User: The target is the leucine-responsive regulatory protein from Rhodobacterales.

Target sequence: MNLDRTDKAILTHLQKDARLLNKQLAAEVGLAPSSCHERVKRLWSREVITGTTTVIDPKSIGFTLGAVIFANISKDGQISNDRLMDDLIAAPEIQNIYLVTGKYDVVISMIARDMDHLKSAVYNALTLNREIVSFETSIVYDQRRDGSLPIG

Starting minibinder: GMSEEEVEEVYDILEMIVAVISYALEKGYSAERIKRRARRAAGMNPRLAELVDRLFELFDGDAEKVYEFLKPLAKEYERRLEAMRR

Co-folded model of the target and the binder:
């Protein structure tokens, strides 16, 4: 699916406020309501828009600790990388998984309520996982998050 | 009763759910994948999210039957919205 300028304008407005009513969105992008509706419907059906969510501060709900884990995967493992990543992301403490190039195979970001929680989550998700050969854990001092995409 | 704004919201979301299911059926997605996508299209509207869950349960995961239920429902809300606007 190719995105035209109007599609990008729609995405830009919805990224800022996903609660915009179709009538309001249509006015913002200079479309008749029916034309806007059809474009938004297509963006959903073709998976350009995959959902909406409320962004929540983890610290405010008790997740005071963050960690980034650098790991290497077994070369003769029993499962595919895709399966391994799906298994790992199922752990509620794991926020992101990146299959990467370079010295490490995978980078994993985690949140936890405290150090005991982090130790348990790392143990259950990584230490017990026979596909993980080795890993090192770095505790996050600080972070910045920006969920906005440069749509253009 | 529902305001015009509320009716419009329900209509818009129903149309998005219907379109998501229709496209996913055409692509041959599994029933579980279709349900997950329909659920996300319901967004933050809890009644429509619950409706999606109930319909997939009612029709034993048959996404085509869920689609056939939702399509005329979306049409009903379209007619209601048009009547409110004259």
């Amino acid at each position: 699916m190719n995105l035209d300028r109007t599609d990008k304008a729609i995405l830009t407005h919805l990224q800022k406020d996903a609660r915009l009513l179709n009538k309001q969105l249509a006015a913002e992008v200079g479309l008749a309501p029916s034309s806007c509706h059809e474009r938004v419907k297509r963006l959903w059906s073709r998976e350009v828009i995959t959902g909406t969510t409320t962004v929540i501060d983890p610290k405010s709900i008790g997740f005071t600790l963050g960690a980034v884990i650098f790991a290497n995967i077994s070369k003769d493992g029993q499962i595919s990388n895709d399966r391994l990543m799906d298994d790992l992301i199922a752990a509620p403490e794991i926020q992101n998984i990146y299959l990467v190039t370079g010295k490490y195979d995978v980078v994993i970001s985690m949140i936890a309520r405290d150090m005991d929680h982090l130790k348990s989550a790392v143990y259950n998700a990584l230490t017990l996982n026979r596909e993980i050969v080795s890993f090192e854990t770095s505790i996050v001092y600080d972070q910045r998050r920006d969920g906005s995409l440069p749509i253009g | 009763g529902m305001s015009e704004e509320e009716v419009e919201e329900v209509y818009d979301i129903l149309e998005m759910i219907v379109a998501v299911i229709s496209y996913a059926l055409e692509k041959g997605y599994s029933a579980e994948r279709i349900k997950r996508r329909a659920r996300r299209a319901a967004g933050m509207n809890p009644r429509l999210a619950e409706l999606v869950d109930r319909l997939f349960e009612l029709f034993d995961g048959d996404a085509e039957k869920v689609y056939e239920f939702l399509k005329p429902l979306a049409k009903e809300y379209e007619r209601r919205l048009e009547a409110m606007r004259r």

Model: All structures and binding effects here are a model's predictions, with no experiment behind them.

User: Should I expect R40Q to boost binding?

Model: No, expect no change from the starting design, our reference. R40, in the binder's second helix, only grazes the target's W44 and T50, and glutamine does the same. The positive charge seems to contribute little, and the reference stays.

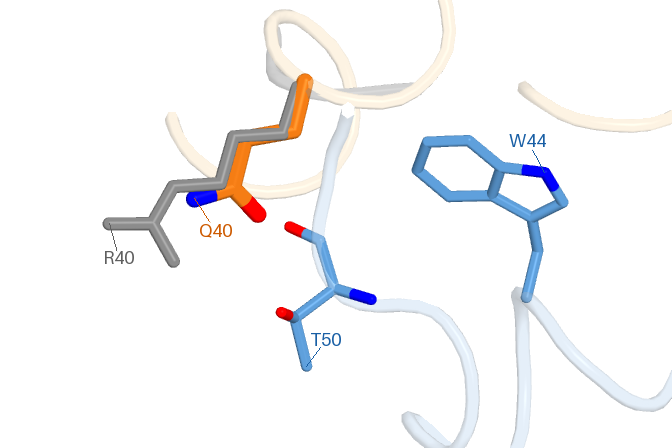
R40Q beside target W44 and T50, with the old side chain gray, the new one orange and target residues blue. The close-ups each come from a single predicted structure, whose polar contacts are dashed; a bond that most other predictions lack is treated as absent in the text.

User: Is A41P predicted to bind more tightly, and so worth synthesizing?

Model: No, it is predicted to bind worse. A41, also in the second helix, rests against the target's W44, while the proline candidate cannot be placed reliably on the target. Proline lacks a backbone NH and may distort the helix at this contact. Alanine stays.

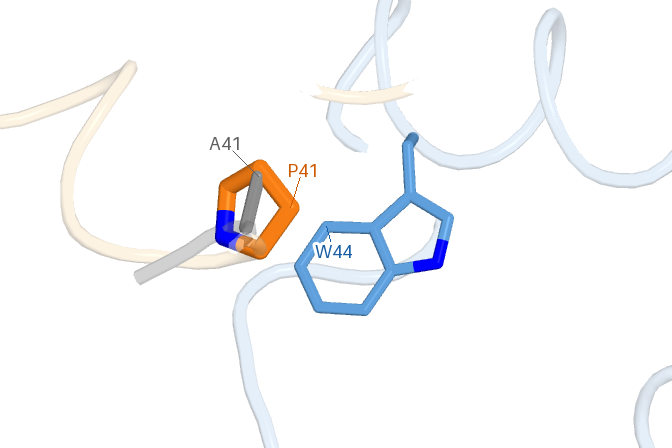
A41P with target W44.

User: Are E5D and E15Y together expected to improve or spoil binding?

Model: They are predicted to spoil it, so neither is kept. Both lie in the binder's first helix. E5 has no lasting contact with the target, whereas E15 lies against target H37 and forms a salt bridge with K41. The candidate's binding arrangement is uncertain. Losing the bridge is a plausible cause, but this pair cannot separate the two replacements.

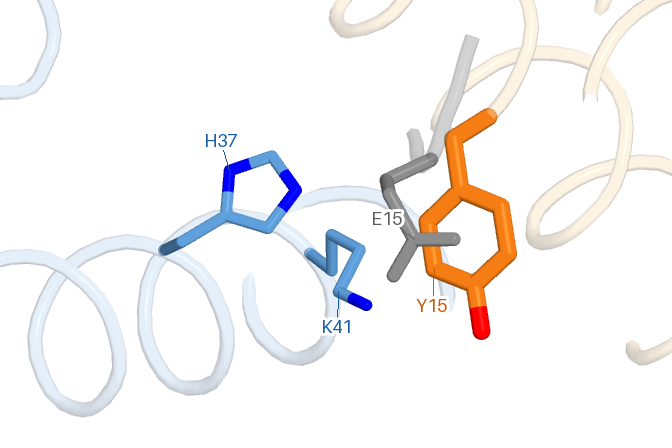
E15Y with target H37 and K41.

User: Is V20D predicted to give the target a stronger partner than the reference?

Model: No, a far weaker one is predicted, and valine stays. V20, in the first helix, sits against the target's W44; with aspartate, no dependable fit emerges. Burying a carboxylate against tryptophan would strip away its water without supplying a countercharge, which likely explains the decline.

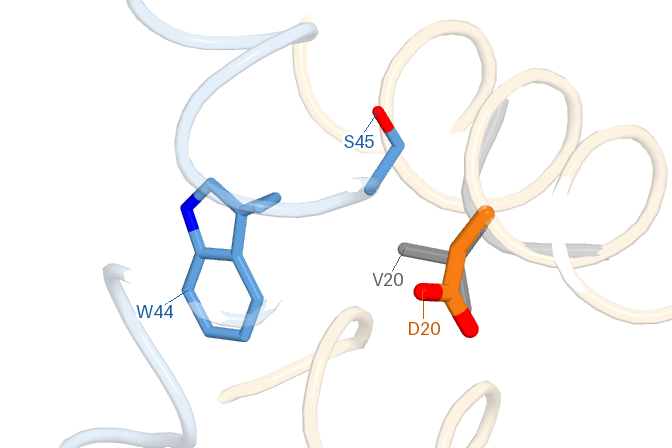
V20D laid onto the earlier design's pose, with target W44 and S45.

User: Should I expect a boost from R37E?

Model: No, expect a steep decline. The binder's R37 reaches from the second helix to lie along target E47 and form a salt bridge. The glutamate candidate has no convincing placement, presumably because attraction gives way to repulsion between two acids. Arginine stays.

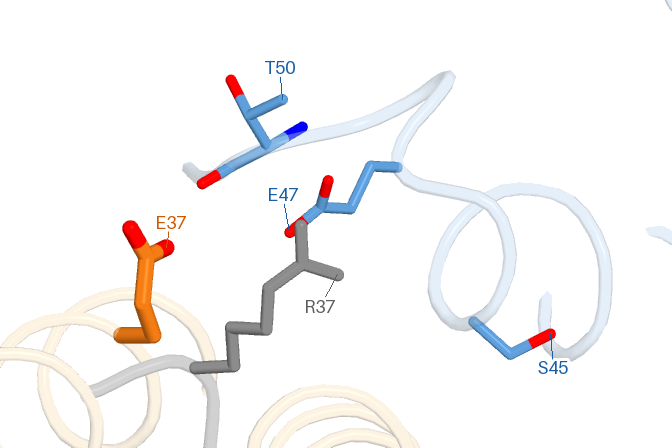
R37E with target S45, E47 and T50.

User: Is D12Y worth making, judging by its predicted affinity?

Model: Yes, likely worth it, as predicted binding improves. In the first helix, D12 touches and hydrogen-bonds to target H37. Tyrosine gives up that bond but lies against both H37 and N22, while the binder's E15 gains a hydrogen bond to H37. The broad ring probably covers more of this patch without leaving the histidine short of a partner. This becomes the reference.

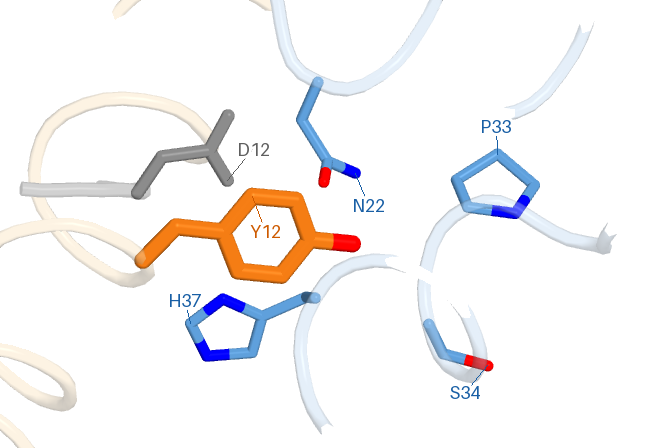
D12Y with target N22, P33, S34 and H37.

User: Do V20L and R40S together help or harm modelled binding?

Model: They are predicted to harm it, so both are dropped. Where the binder's V20 nestles against target W44, leucine only brushes W44 and S45. At binder position 40, serine exchanges arginine's faint contacts for a hydrogen bond to the target's T52 backbone. Leucine's longer shape may fit poorly, though neither replacement can be blamed separately.

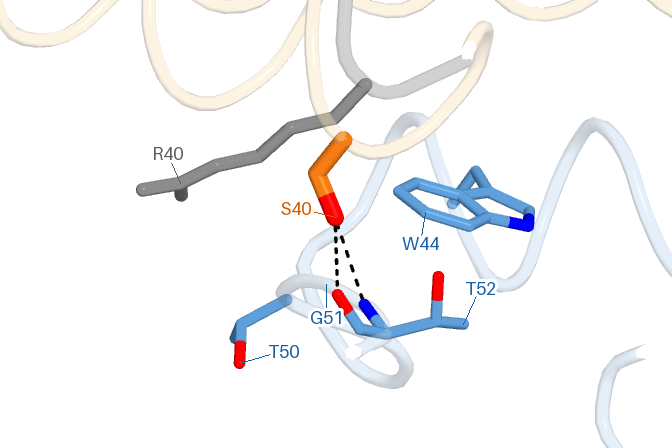
R40S with target W44, T50, G51 and T52.

User: Is R40D expected to make a stronger partner than the reference?

Model: No, an equivalent one is predicted. Aspartate settles against target W44 and G51, where arginine just skims W44 and T50. The closer contact brings no evident gain, and even reversing the charge makes little difference, suggesting a tolerant position. The reference is unchanged.

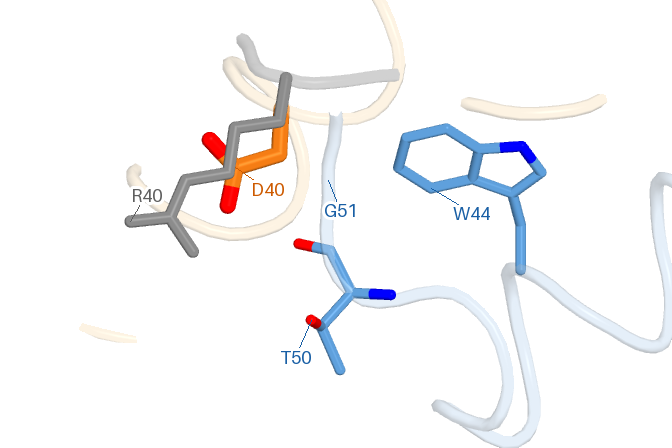
R40D with target W44, T50 and G51.

User: Should I expect E15Y alone to boost binding?

Model: No, expect a large decline. In the reference, E15 hydrogen-bonds to target H37 and pairs with K41, despite the like charge of target E38 nearby. With tyrosine, the model finds no trustworthy arrangement. A bulky neutral ring cannot replace the salt bridge, which may also explain the earlier decline with E5D and E15Y. Glutamate stays.

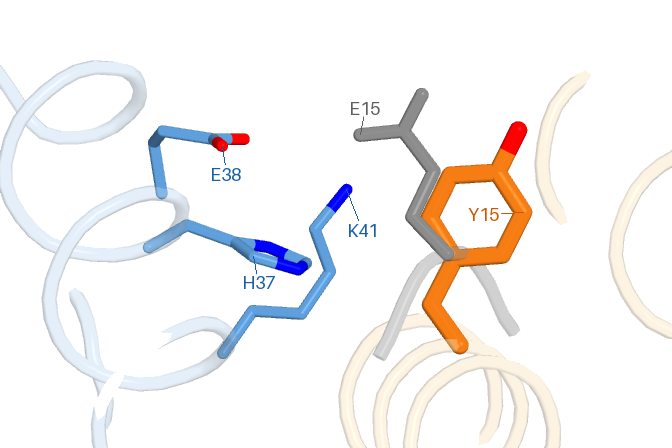
E15Y with target H37, E38 and K41.

User: Does the predicted affinity make A19H worth synthesizing?

Model: No, it is expected to bind more weakly. A19, in the first helix, touches target K41. Histidine keeps that contact and also meets S45, hydrogen-bonding to it. These added contacts do not explain the decline, although the ring may be awkward to accommodate so near the target. Alanine stays.

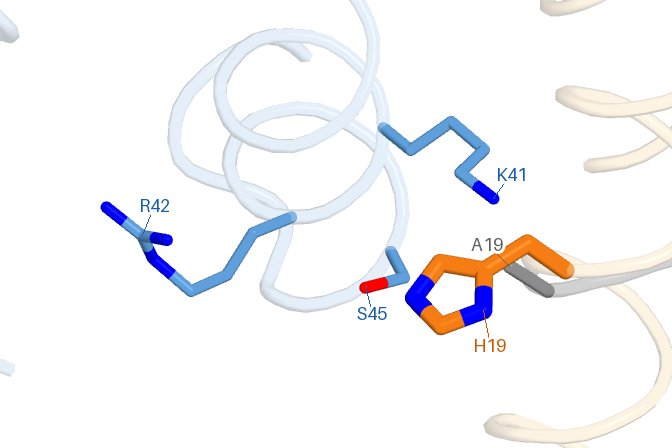
A19H with target K41, R42 and S45.

User: Does E15D tend to improve or spoil computed binding?

Model: It is predicted to improve it. Aspartate preserves glutamate's contact and hydrogen bond with target H37 and its salt bridge with K41, and now also sits snugly against K41. Target E38 remains close. The shorter, less flexible side chain may hold the same charge in a better position. E15D joins D12Y in the reference.

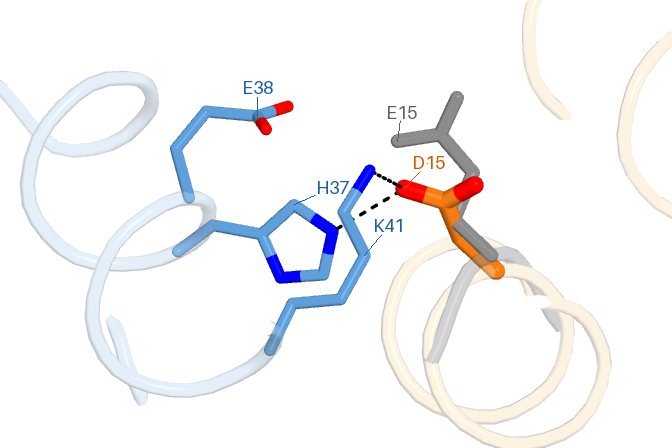
E15D with target H37, E38 and K41.

User: Is A41N predicted to give the target a stronger partner?

Model: No, the prediction is a much weaker one. Asparagine touches target W44 as alanine does. Elsewhere, binder M16 gains contact with target H37, and binder R40 hydrogen-bonds to the T50 backbone. Those gains leave the decline unexplained, but a larger polar group may be costly against the tryptophan. Alanine stays.

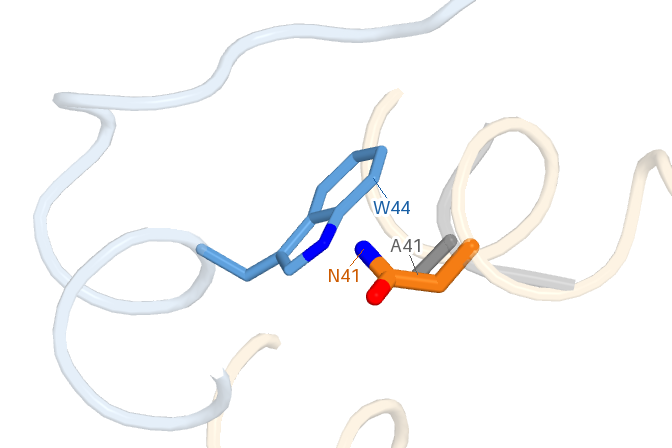
A41N with target W44.

User: Should I expect M44L to strengthen binding?

Model: No, expect no change. The binder's M44 sits in a loop and lightly brushes target A18 and T52, while leucine leans on target R19 instead. This looks like an exchange of one peripheral nonpolar contact for another, and the reference stays.

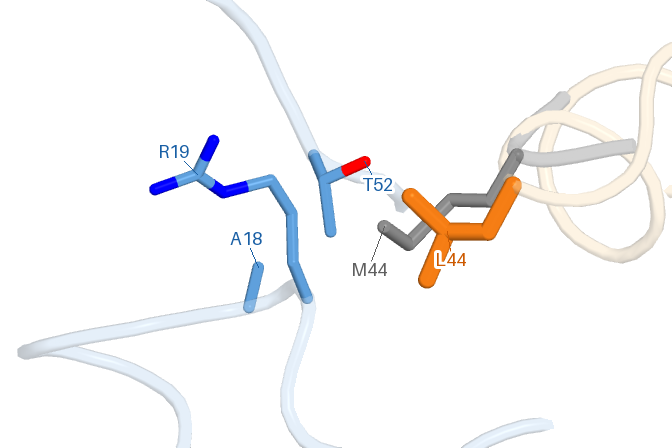
M44L with target A18, R19 and T52.

User: Is Y29R worth making if my goal is higher predicted affinity?

Model: Probably not; predicted binding looks unchanged. Y29, in the loop between the binder's first two helices, touches and hydrogen-bonds to target E47. Arginine forms a salt bridge there instead. Binder R33 and R37 already pair with E47, so another positive charge may add little. Tyrosine stays.

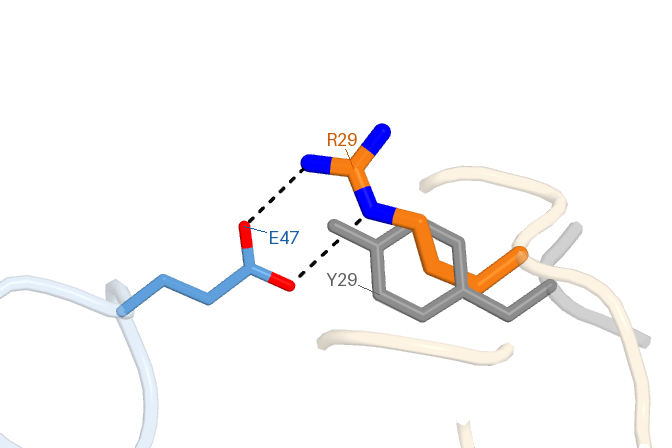
Y29R with target E47.

User: Are M16I and R40N together expected to improve or spoil binding?

Model: They are predicted to improve it. In the first helix, M16 contacts target W44, whereas isoleucine reaches H37, K41 and W44. Binder R40, which lies against target G51 in this reference, becomes an asparagine that hydrogen-bonds to the T50 backbone. Binder R37 loses a hydrogen bond to the W44 backbone.

Isoleucine's branched shape may fill the space better, and asparagine's amide suits an exposed backbone, but neither can be credited alone. Both enter the reference.

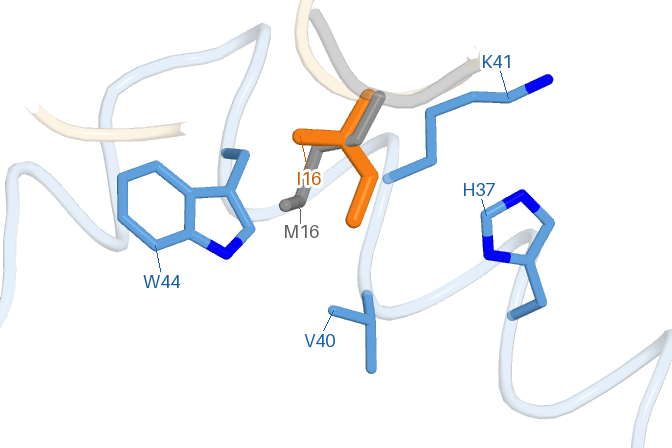
M16I with target H37, V40, K41 and W44.

User: Is A24S with M44L expected to make a stronger partner than the reference?

Model: No, a comparable one is predicted. Binder position 24, in the first helix, makes no persistent target contact as alanine or serine. Leucine at binder position 44 presses against target A18 and T52, which methionine only grazes. Binder R37 also gains hydrogen bonds to the backbone of target W44 and S45, and binder N40 meets G51. These additions bring no clear benefit, so neither replacement is kept.

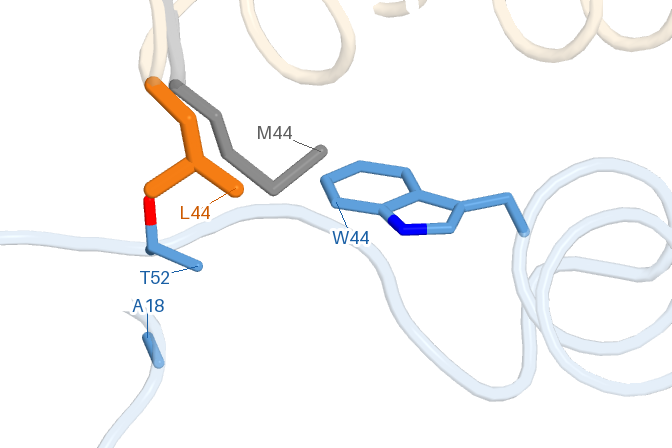
M44L with target A18, W44 and T52.

User: Which design is best overall, and what does this target want from a binder?

Model: The best carries D12Y, E15D, M16I and R40N. It is predicted to bind far better than the starting design, with a confidently modelled interface.

Final sequence: GMSEEEVEEVYYILDIIVAVISYALEKGYSAERIKRRARNAAGMNPRLAELVDRLFELFDGDAEKVYEFLKPLAKEYERRLEAMRR

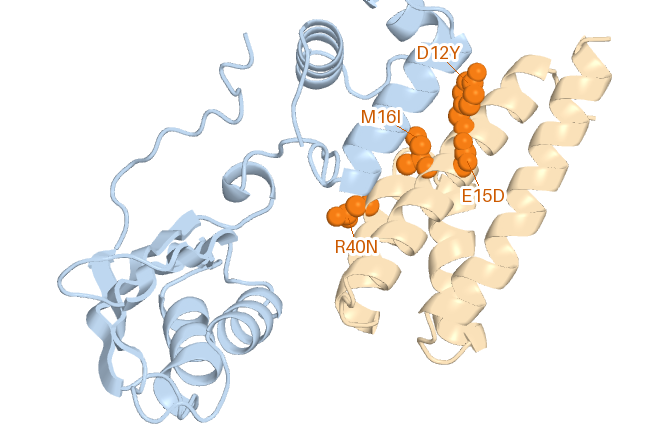
The final complex, with the target pale blue, the binder pale orange and side chains that differ from the start as orange spheres.

Around target N22, H37 and K41, the predictions favor an aromatic ring at binder position 12 and a short acid at 15. Tyrosine suits the first position but is strongly disfavored at the second, where the salt bridge to K41 appears important.

Around target K41 and W44, they favor compact nonpolar side chains: alanine at binder positions 19 and 41, valine at 20, and isoleucine at 16, the last supported only together with N40. Binder Y23 extends the interface over target S45 and R46, though no candidate tests it.

At target E47, they favor keeping binder R37 positive, alongside the salt bridge from R33 and either tyrosine or arginine at 29. Binder positions 40 and 44 look more forgiving, with N40 offering a hydrogen bond to the target's T50 backbone.

The predictions argue against an acid at binder position 20 or 37, histidine at 19, and proline or asparagine at 41. They favor matching size and charge to each patch of the target, since extra contacts alone often leave predicted binding unchanged or worse.